The target is large ribosomal subunit protein uL22.

Target sequence: MEAKAIAKYVRMSPMKVKIVLDLIRGKNVNEAFAILQYTPKDAAVVINKVLKSAVANAENNFNLDGNRLYVSEAYAGQGPTLKRFQPHAQGRAFSIKKRSSHITVIVKERD

Starting antibody Fv, with heavy (HC) and light (LC) chains each numbered sequentially: VH: EVQLVQSGAEVKKPGESLKISCKGSGYTSKFLIIGWVRQMPGKGLEWMGIIFSKVSFTRYSPSFQGQVTISADKSISTAYLQWSSLKASDTAMYYCARPGYGDDTDEIDYYWGQGTLVTVSS VL: QSVLTQPPSVSGAPGQRVTISCTGSSSYIGSSNFVHWYQQLPGTAPKLLIYGNDDRPSGVPDRFSGSKSGTSASLAITGLQSEDEADYYCQSYYAKEITQVFGGGTKLTVL

In silico complex, binder last:
Amino acid sequence: MEAKAIAKYVRMSPMKVKIVLDLIRGKNVNEAFAILQYTPKDAAVVINKVLKSAVANAENNFNLDGNRLYVSEAYAGQGPTLKRFQPHAQGRAFSIKKRSSHITVIVKERD
Amino acid sequence: EVQLVQSGAEVKKPGESLKISCKGSGYTSKFLIIGWVRQMPGKGLEWMGIIFSKVSFTRYSPSFQGQVTISADKSISTAYLQWSSLKASDTAMYYCARPGYGDDTDEIDYYWGQGTLVTVSS
Amino acid sequence: QSVLTQPPSVSGAPGQRVTISCTGSSSYIGSSNFVHWYQQLPGTAPKLLIYGNDDRPSGVPDRFSGSKSGTSASLAITGLQSEDEADYYCQSYYAKEITQVFGGGTKLTVL
């Protein structure tokens, strides 16, 4: 009665992603899409794609009615941290940490 | 390039109905997300509501709920703002706007239509 | 009147810095709201200057900046120019409920 989608290795920190996921948790999917389409953050673009996949999985694999689906779970797990070399003035370089996320969205029909 | 082209100015009498339009053209015409904003003469901007036609979702400002109807026809990429019975206080400039956070396009665009002046006088 | 309060007018000389405030309750300017800023030149449609509290669209000069703290948002304009003379509106966007409200507007006069 539920369908999941995951985006792995997204080059955004889990904290930045969680802010947008909190907007859609518990919402009917049509409202969740509207929220994401009108949220002015880069994470909303990625999360919108994940939600589309979760809805498609629900419709294709379980024959669920997309109009009755809601976001039952939405969370970000920590992905690998990438350390980047960045040139600096005077020739000295320093390390920059680039965090990543695994984004999970689960949809199900309302009872 | 995305453009929002609104229908022309209207002169009406109180009690008449009216439906004005906002047509999207260019690359993103499949994804009609249109907000409506009223500006009364010499006054500020007022958010009226928004329609997300792809996902069949509409939200109205509480001040305009029940006063107007926002609708869309996806086949011609057009949104509408409609009154069943105009009042003199409906005299205003009406803008449509497409907020820029996109579906599959990943474009970040904020487009405003040119405005439709509605004059309601008896 | 508007639940978002802006000063009715502000003024500055060319080259100076001005700020325009936008204040409201935590329901309108809080941790769950995004603030946008618009410029409206006389006789024209509004134009987006700042979205998502502090982001600038392509083509908007970096002398325009936005910030949000507590229940207050601010638009700053540095290096003031005569073409900056316009009306400026803040807008609160509560993404979780897709609700929006404009401030009353601020007339900027360049002296």

All structures and binding effects described here are computational predictions rather than measurements.

Trial 1 pairs HC V55Y with LC Q100S, and the predicted effect is positive. In CDR-H2, the valine packs against target N30 and F33, while the larger tyrosine also reaches A34 and Q37 along the same helix. In CDR-L3, the glutamine hydrogen bonds to target Y38 and rests against it, whereas the serine only grazes it. Broader coverage of the helix plausibly outweighs that loss, although the two effects are not separated. The double mutant becomes the template, the best design so far, on which further mutations are made.

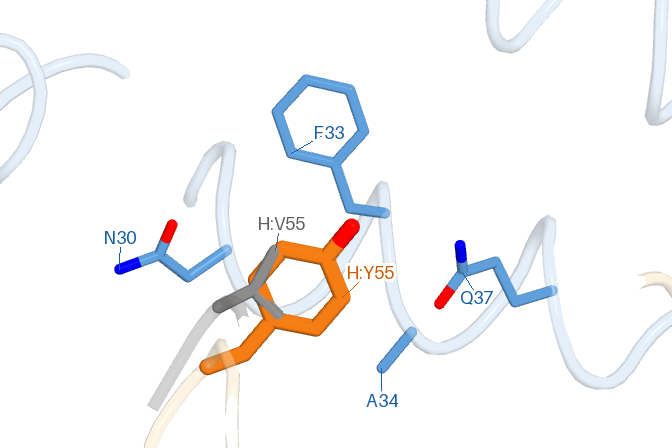
HC V55Y is shown with the old side chain in gray, the new one in orange, and target N30, F33, A34 and Q37 in blue. Throughout, dashed lines are the polar contacts of just the one model drawn; a bond that most other predictions lack is treated as absent in the text.

In trial 2, HC G100I and LC H36F together are computed to be neutral. The CDR-H3 isoleucine makes only marginal contact with target Q37 and Y38, as the glycine does, and either CDR-L1 ring lies against target P40. A backbone hydrogen bond to target Q37 shifts from HC Y101 to HC G102, and HC D103 loses a salt bridge to target K52. The added hydrophobic bulk appears to find little new surface to cover. The template is unchanged.

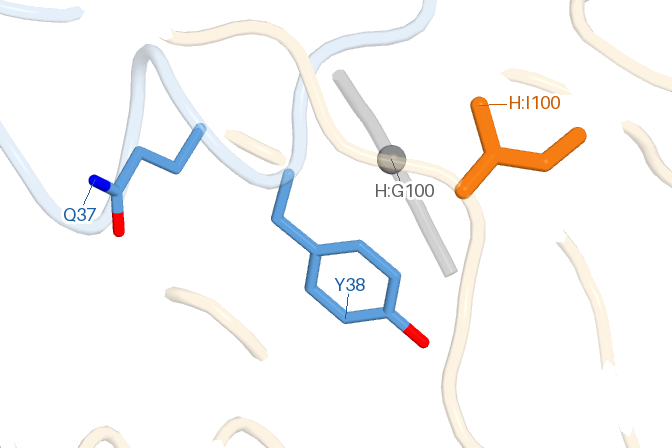
HC G100I is shown beside target Q37 and Y38.

Trial 3 tests HC Y55W, with essentially no predicted effect. Tryptophan covers the same target residues as tyrosine: N30, F33, A34 and Q37. Elsewhere, LC F34 gains a contact with target L23. This face of the helix seems to accept either broad aromatic side chain without rewarding the larger one, so tyrosine stays.

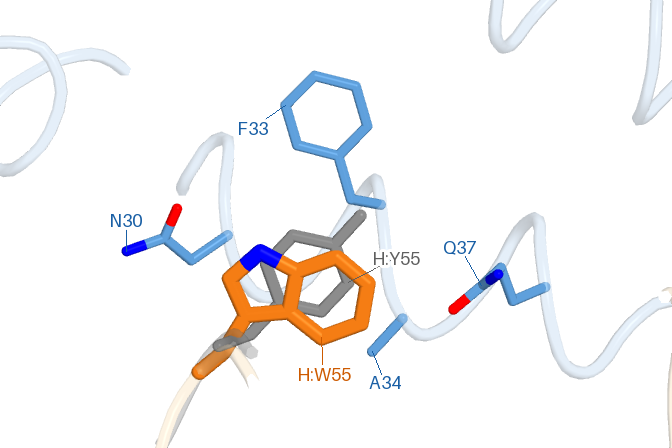
HC Y55W is shown with target N30, F33, A34 and Q37.

HC I33F, the single mutation of trial 4, is computed to be neutral. This CDR-H1 position rests against target Q37 whether it carries a branched chain or a ring, and the phenylalanine finds no additional partner. The template keeps isoleucine.

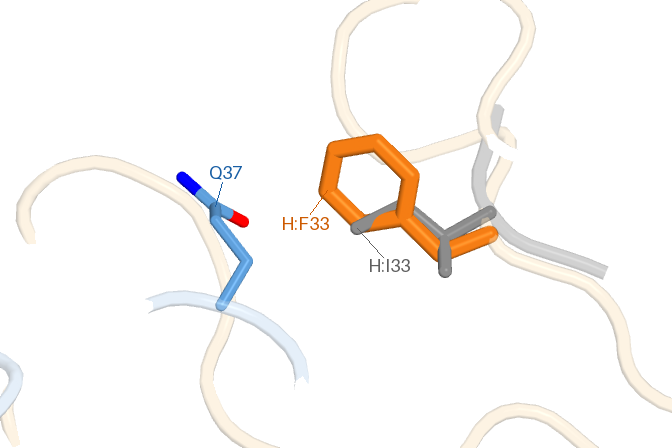
HC I33F is shown next to target Q37.

Trial 5 combines HC F31H and HC D104Q, and predicted binding is about the same. In CDR-H1, histidine packs against target Q37 and hydrogen bonds to it, where phenylalanine scarcely makes contact. In CDR-H3, replacing aspartate with uncharged glutamine removes a salt bridge to target K52. The gain and loss may cancel, or both may matter little. Neither mutation is kept.

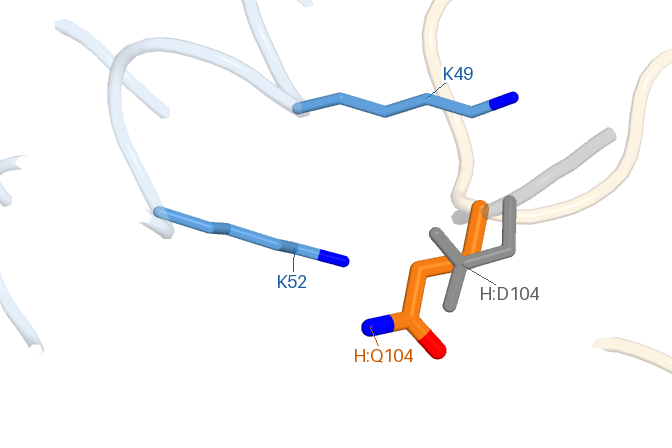
HC D104Q is shown with target K49 and K52.

Trial 6 brings back HC I33F alongside LC I98L, and the pair is computed to be favorable. HC F33 again contacts target Q37. In CDR-L3, leucine sits on the same hydrophobic patch as isoleucine, formed by target A34, I35 and Y38, while elsewhere HC D103 loses its salt bridge to target K52. Because HC I33F alone is neutral on this template, the comparison points to LC I98L, by itself or in concert with the phenylalanine. Leucine's branching may fit the patch better, but the contacts do not explain the gain. Both mutations enter the template.

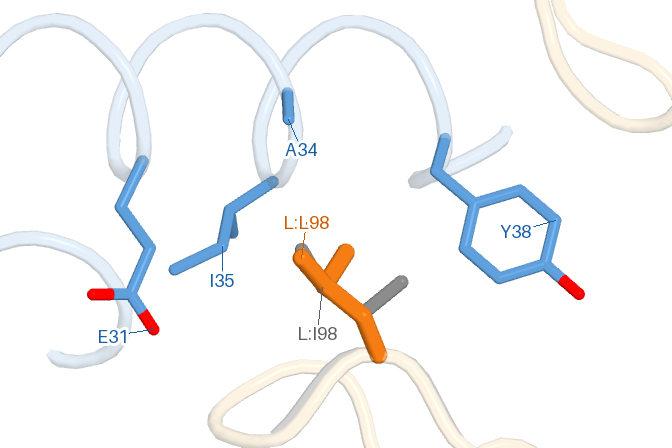
LC I98L is shown among target E31, A34, I35 and Y38.

For trial 7, HC D106K with HC Y110L, the predicted effect is negative. In the template, HC D106 forms a salt bridge with target K49, and HC Y110 lies against target P40. Neither replacement keeps a steady contact, and HC I108 also leaves P40. Lysine would be expected to repel target K49, and leucine lacks the flat face that an aromatic ring offers a proline. Either CDR-H3 change could be responsible, and both are discarded.

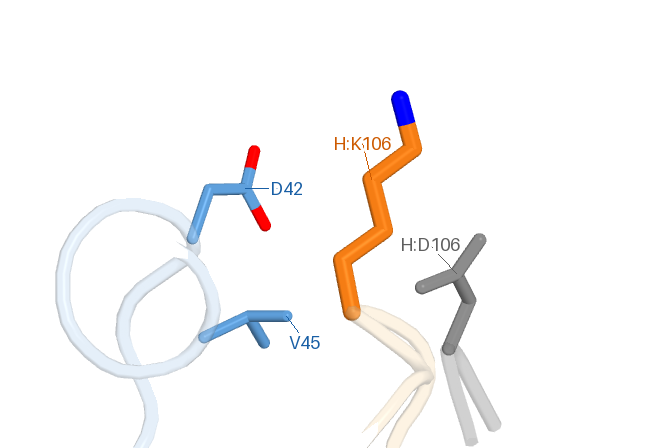
HC D106K is shown near target D42 and V45, with the old binder superimposed on the new pose.

Trial 8 introduces HC I50L and HC Y55F, a combination computed to be unfavorable. Leucine preserves the contact of HC position 50 with target Y38. Phenylalanine, lacking the hydroxyl, loses the hydrogen bond that HC Y55 makes to target Q37 in this template. Its ring stays on target N30 and F33 but trades A34 and Q37 for V29 and G66. HC F52 also moves from target Y38 to F33, and HC D103 exchanges a hydrogen bond to target Q37 for a salt bridge to K52. Two conservative CDR-H2 mutations thus appear to shift the binder on the helix, though their shares are unknown. The template stands.

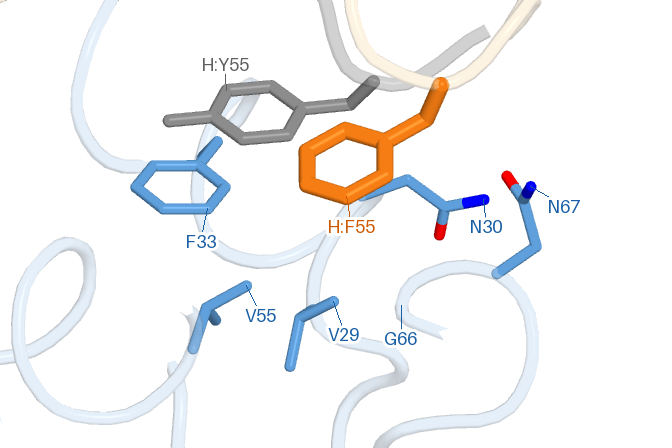
HC Y55F is shown with target V29, N30, F33, V55, G66 and N67, with the old binder overlaid on the new pose.

In trial 9, HC D106Y has a neutral predicted effect. The salt bridge to target K49 gives way to packing against target V45. That charge pair therefore seems dispensable, at least when a nonpolar contact replaces it. Aspartate remains in the template.

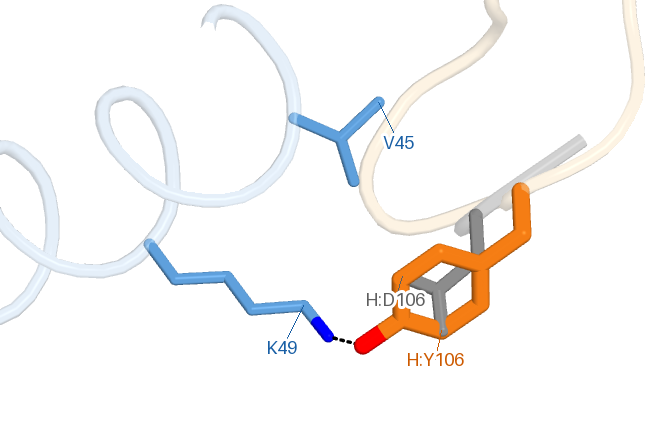
HC D106Y is shown beside target V45 and K49.

Trial 10 joins HC D106E to LC F34A, and the predicted effect is strongly negative. Glutamate keeps the negative charge but holds no stable contact with the target. In CDR-L1, the phenylalanine spans target L23, T39 and K41, whereas alanine touches only P40. LC G52 loses its backbone hydrogen bond to target K41, HC F52 leaves target Y38, and HC D103 again switches from target Q37 to K52. New CDR-H2 contacts with target N30 and G66 evidently do not compensate. Since trial 9 tolerates losing the K49 salt bridge, removal of the LC ring is the likelier cause, although it is not tested alone. Both mutations are dropped.

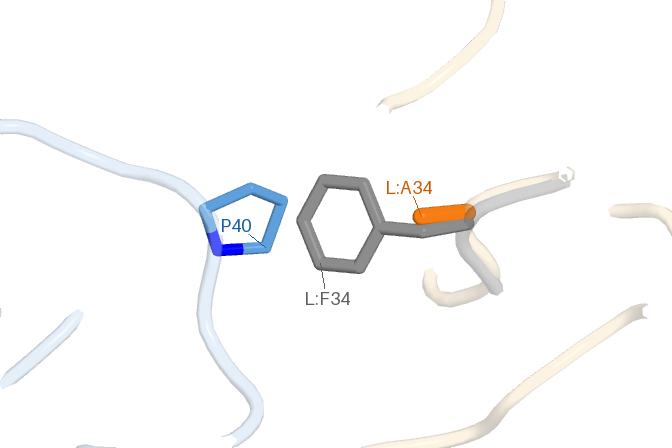
LC F34A is shown with target P40, with the old binder superimposed on the new pose.

LC Y93L, tested in trial 11, is computed to be favorable. The CDR-L3 tyrosine contacts target Y38 and T39, while leucine retains only Y38. In addition, HC I108 and LC Y51 leave target P40, and LC A95 leaves target L23. These losses do not account for the improvement. One possibility is that a smaller aliphatic side chain sits more comfortably beside the Y38 ring. LC L93 joins the template.

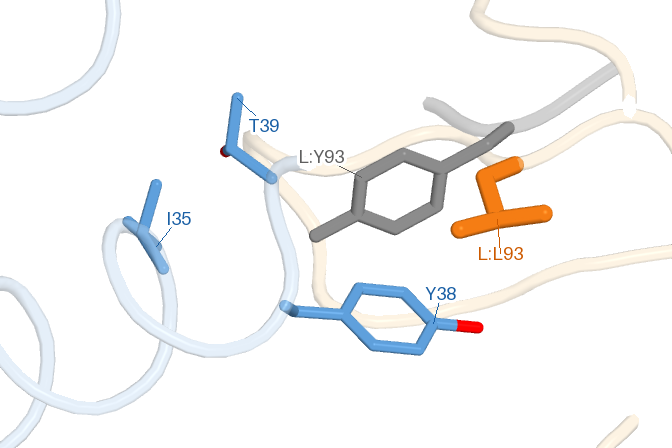
LC Y93L is shown with target I35, Y38 and T39.

Trial 12 makes the mutation LC L98R, which is computed to be highly unfavorable. Arginine still touches target A34 and Y38 and gains a salt bridge to E31, but it gives up I35. Meanwhile, HC R59 loses its own salt bridge to target E31, and target K27 loses both a backbone hydrogen bond from LC K96 and a salt bridge from LC E97. The new charge pair seems to displace an existing one while putting a charged group beside a hydrophobic patch. The template retains leucine.

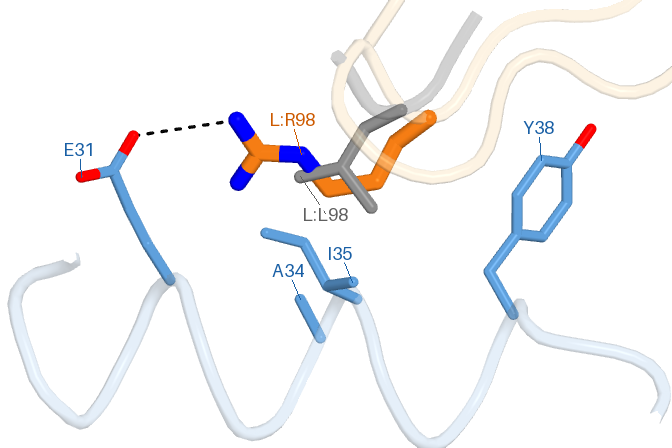
LC L98R is shown among target E31, A34, I35 and Y38.

In trial 13, HC Y55T and LC T99M have a negative predicted effect. The small threonine reaches only target N30, giving up the tyrosine's packing with F33, A34 and Q37 and its hydrogen bond to Q37. The CDR-L3 methionine preserves a backbone hydrogen bond to target Y38, but nearby LC K96 and E97 lose their bonds to target K27. Reduced helix coverage and a disturbed CDR-L3 are both plausible causes. Neither mutation is carried forward.

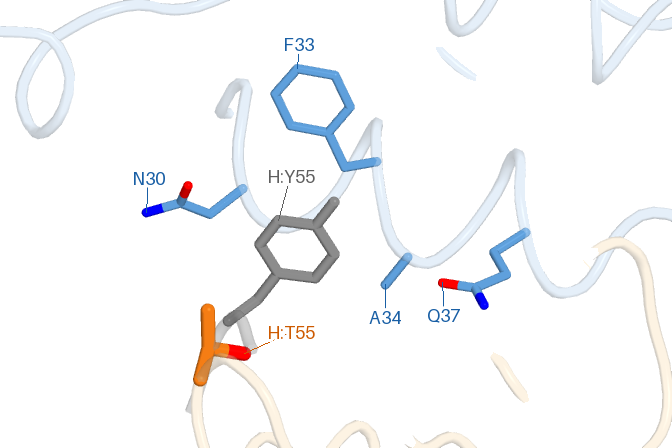
HC Y55T is shown with target N30, F33, A34 and Q37.

Trial 14 couples LC L98I with LC T99R, and the result is computed to be unfavorable. Isoleucine touches target A34, I35 and Y38, just as leucine does. Arginine loses the backbone hydrogen bond that LC T99 makes to target Y38 and only brushes that residue. The outcome agrees with the preference for leucine inferred in trial 6, but the lost hydrogen bond could also explain it. The template is left as it is.

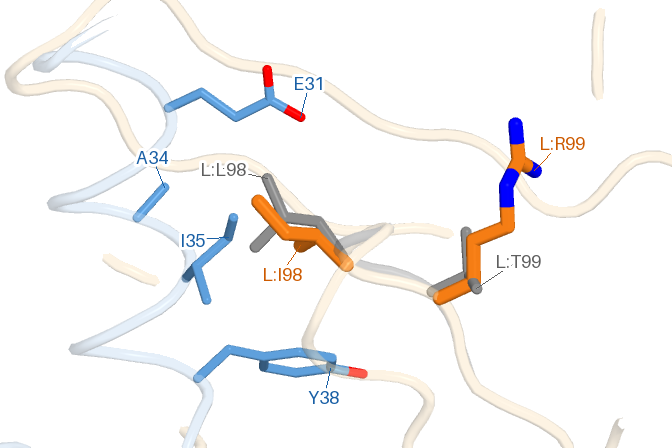
LC L98I and LC T99R are shown with target E31, A34, I35 and Y38.

Trial 15 tests HC F57I, and the predicted effect is positive. Both side chains at this CDR-H2 position pack against target E31, so the contacts offer no direct explanation. A more compact residue may leave more room for the salt bridge between target E31 and HC R59. The mutation is kept.

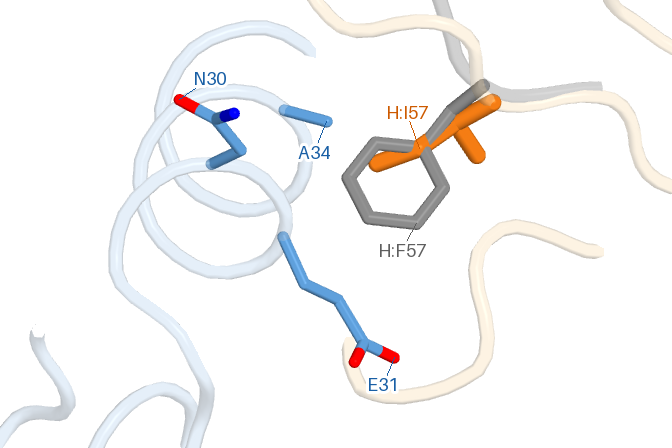
HC F57I is shown beside target N30, E31 and A34.

The design from trial 15 is the best overall, with a confidently modelled interface and predicted binding far more favorable than at the start. It carries HC I33F, V55Y and F57I, together with LC Y93L, I98L and Q100S.

Final design: VH: EVQLVQSGAEVKKPGESLKISCKGSGYTSKFLFIGWVRQMPGKGLEWMGIIFSKYSITRYSPSFQGQVTISADKSISTAYLQWSSLKASDTAMYYCARPGYGDDTDEIDYYWGQGTLVTVSS VL: QSVLTQPPSVSGAPGQRVTISCTGSSSYIGSSNFVHWYQQLPGTAPKLLIYGNDDRPSGVPDRFSGSKSGTSASLAITGLQSEDEADYYCQSLYAKELTSVFGGGTKLTVL

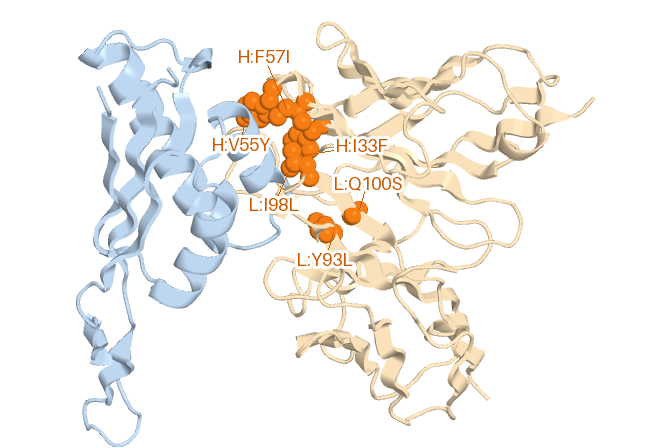
The final complex is shown with the target in pale blue, the binder in pale orange, and the side chains that differ from the start as orange spheres.

The predictions favor a binder that covers the target helix from N30 to Y38 and holds the loops on either side. Target Y38 is the hub: HC I50, F52 and P99 and LC L93 and L98 surround it with nonpolar surface, while LC S100 and the backbone of LC T99 hydrogen bond to it in the final model. Leucine is the preferred residue among those tried at LC 93 and 98, as is isoleucine at HC 57. At HC 55, the models favor a broad aromatic side chain with a polar group, tyrosine or tryptophan, that reaches target A34 and Q37. HC F33 also rests on Q37. On the target loop from T39 to K41, the ring of LC F34 appears worth preserving.

Around this core, the favored design matches charges, pairing HC R59 with target E31, LC E97 with target K27, LC D54 with target K41 and HC D104 with target K52. The acidic residues at HC 104 and 106 seem replaceable when another contact is gained. The predictions argue most directly against arginine at LC 98. With less certainty, because the mutations come in pairs, they also discourage shrinking LC F34 or HC Y55, placing arginine at LC 99, and combining a positive charge at HC 106 with loss of the HC Y110 ring. Overall, they favor a well-fitted side chain at an existing contact over extra bulk or a new salt bridge that disrupts its neighbors.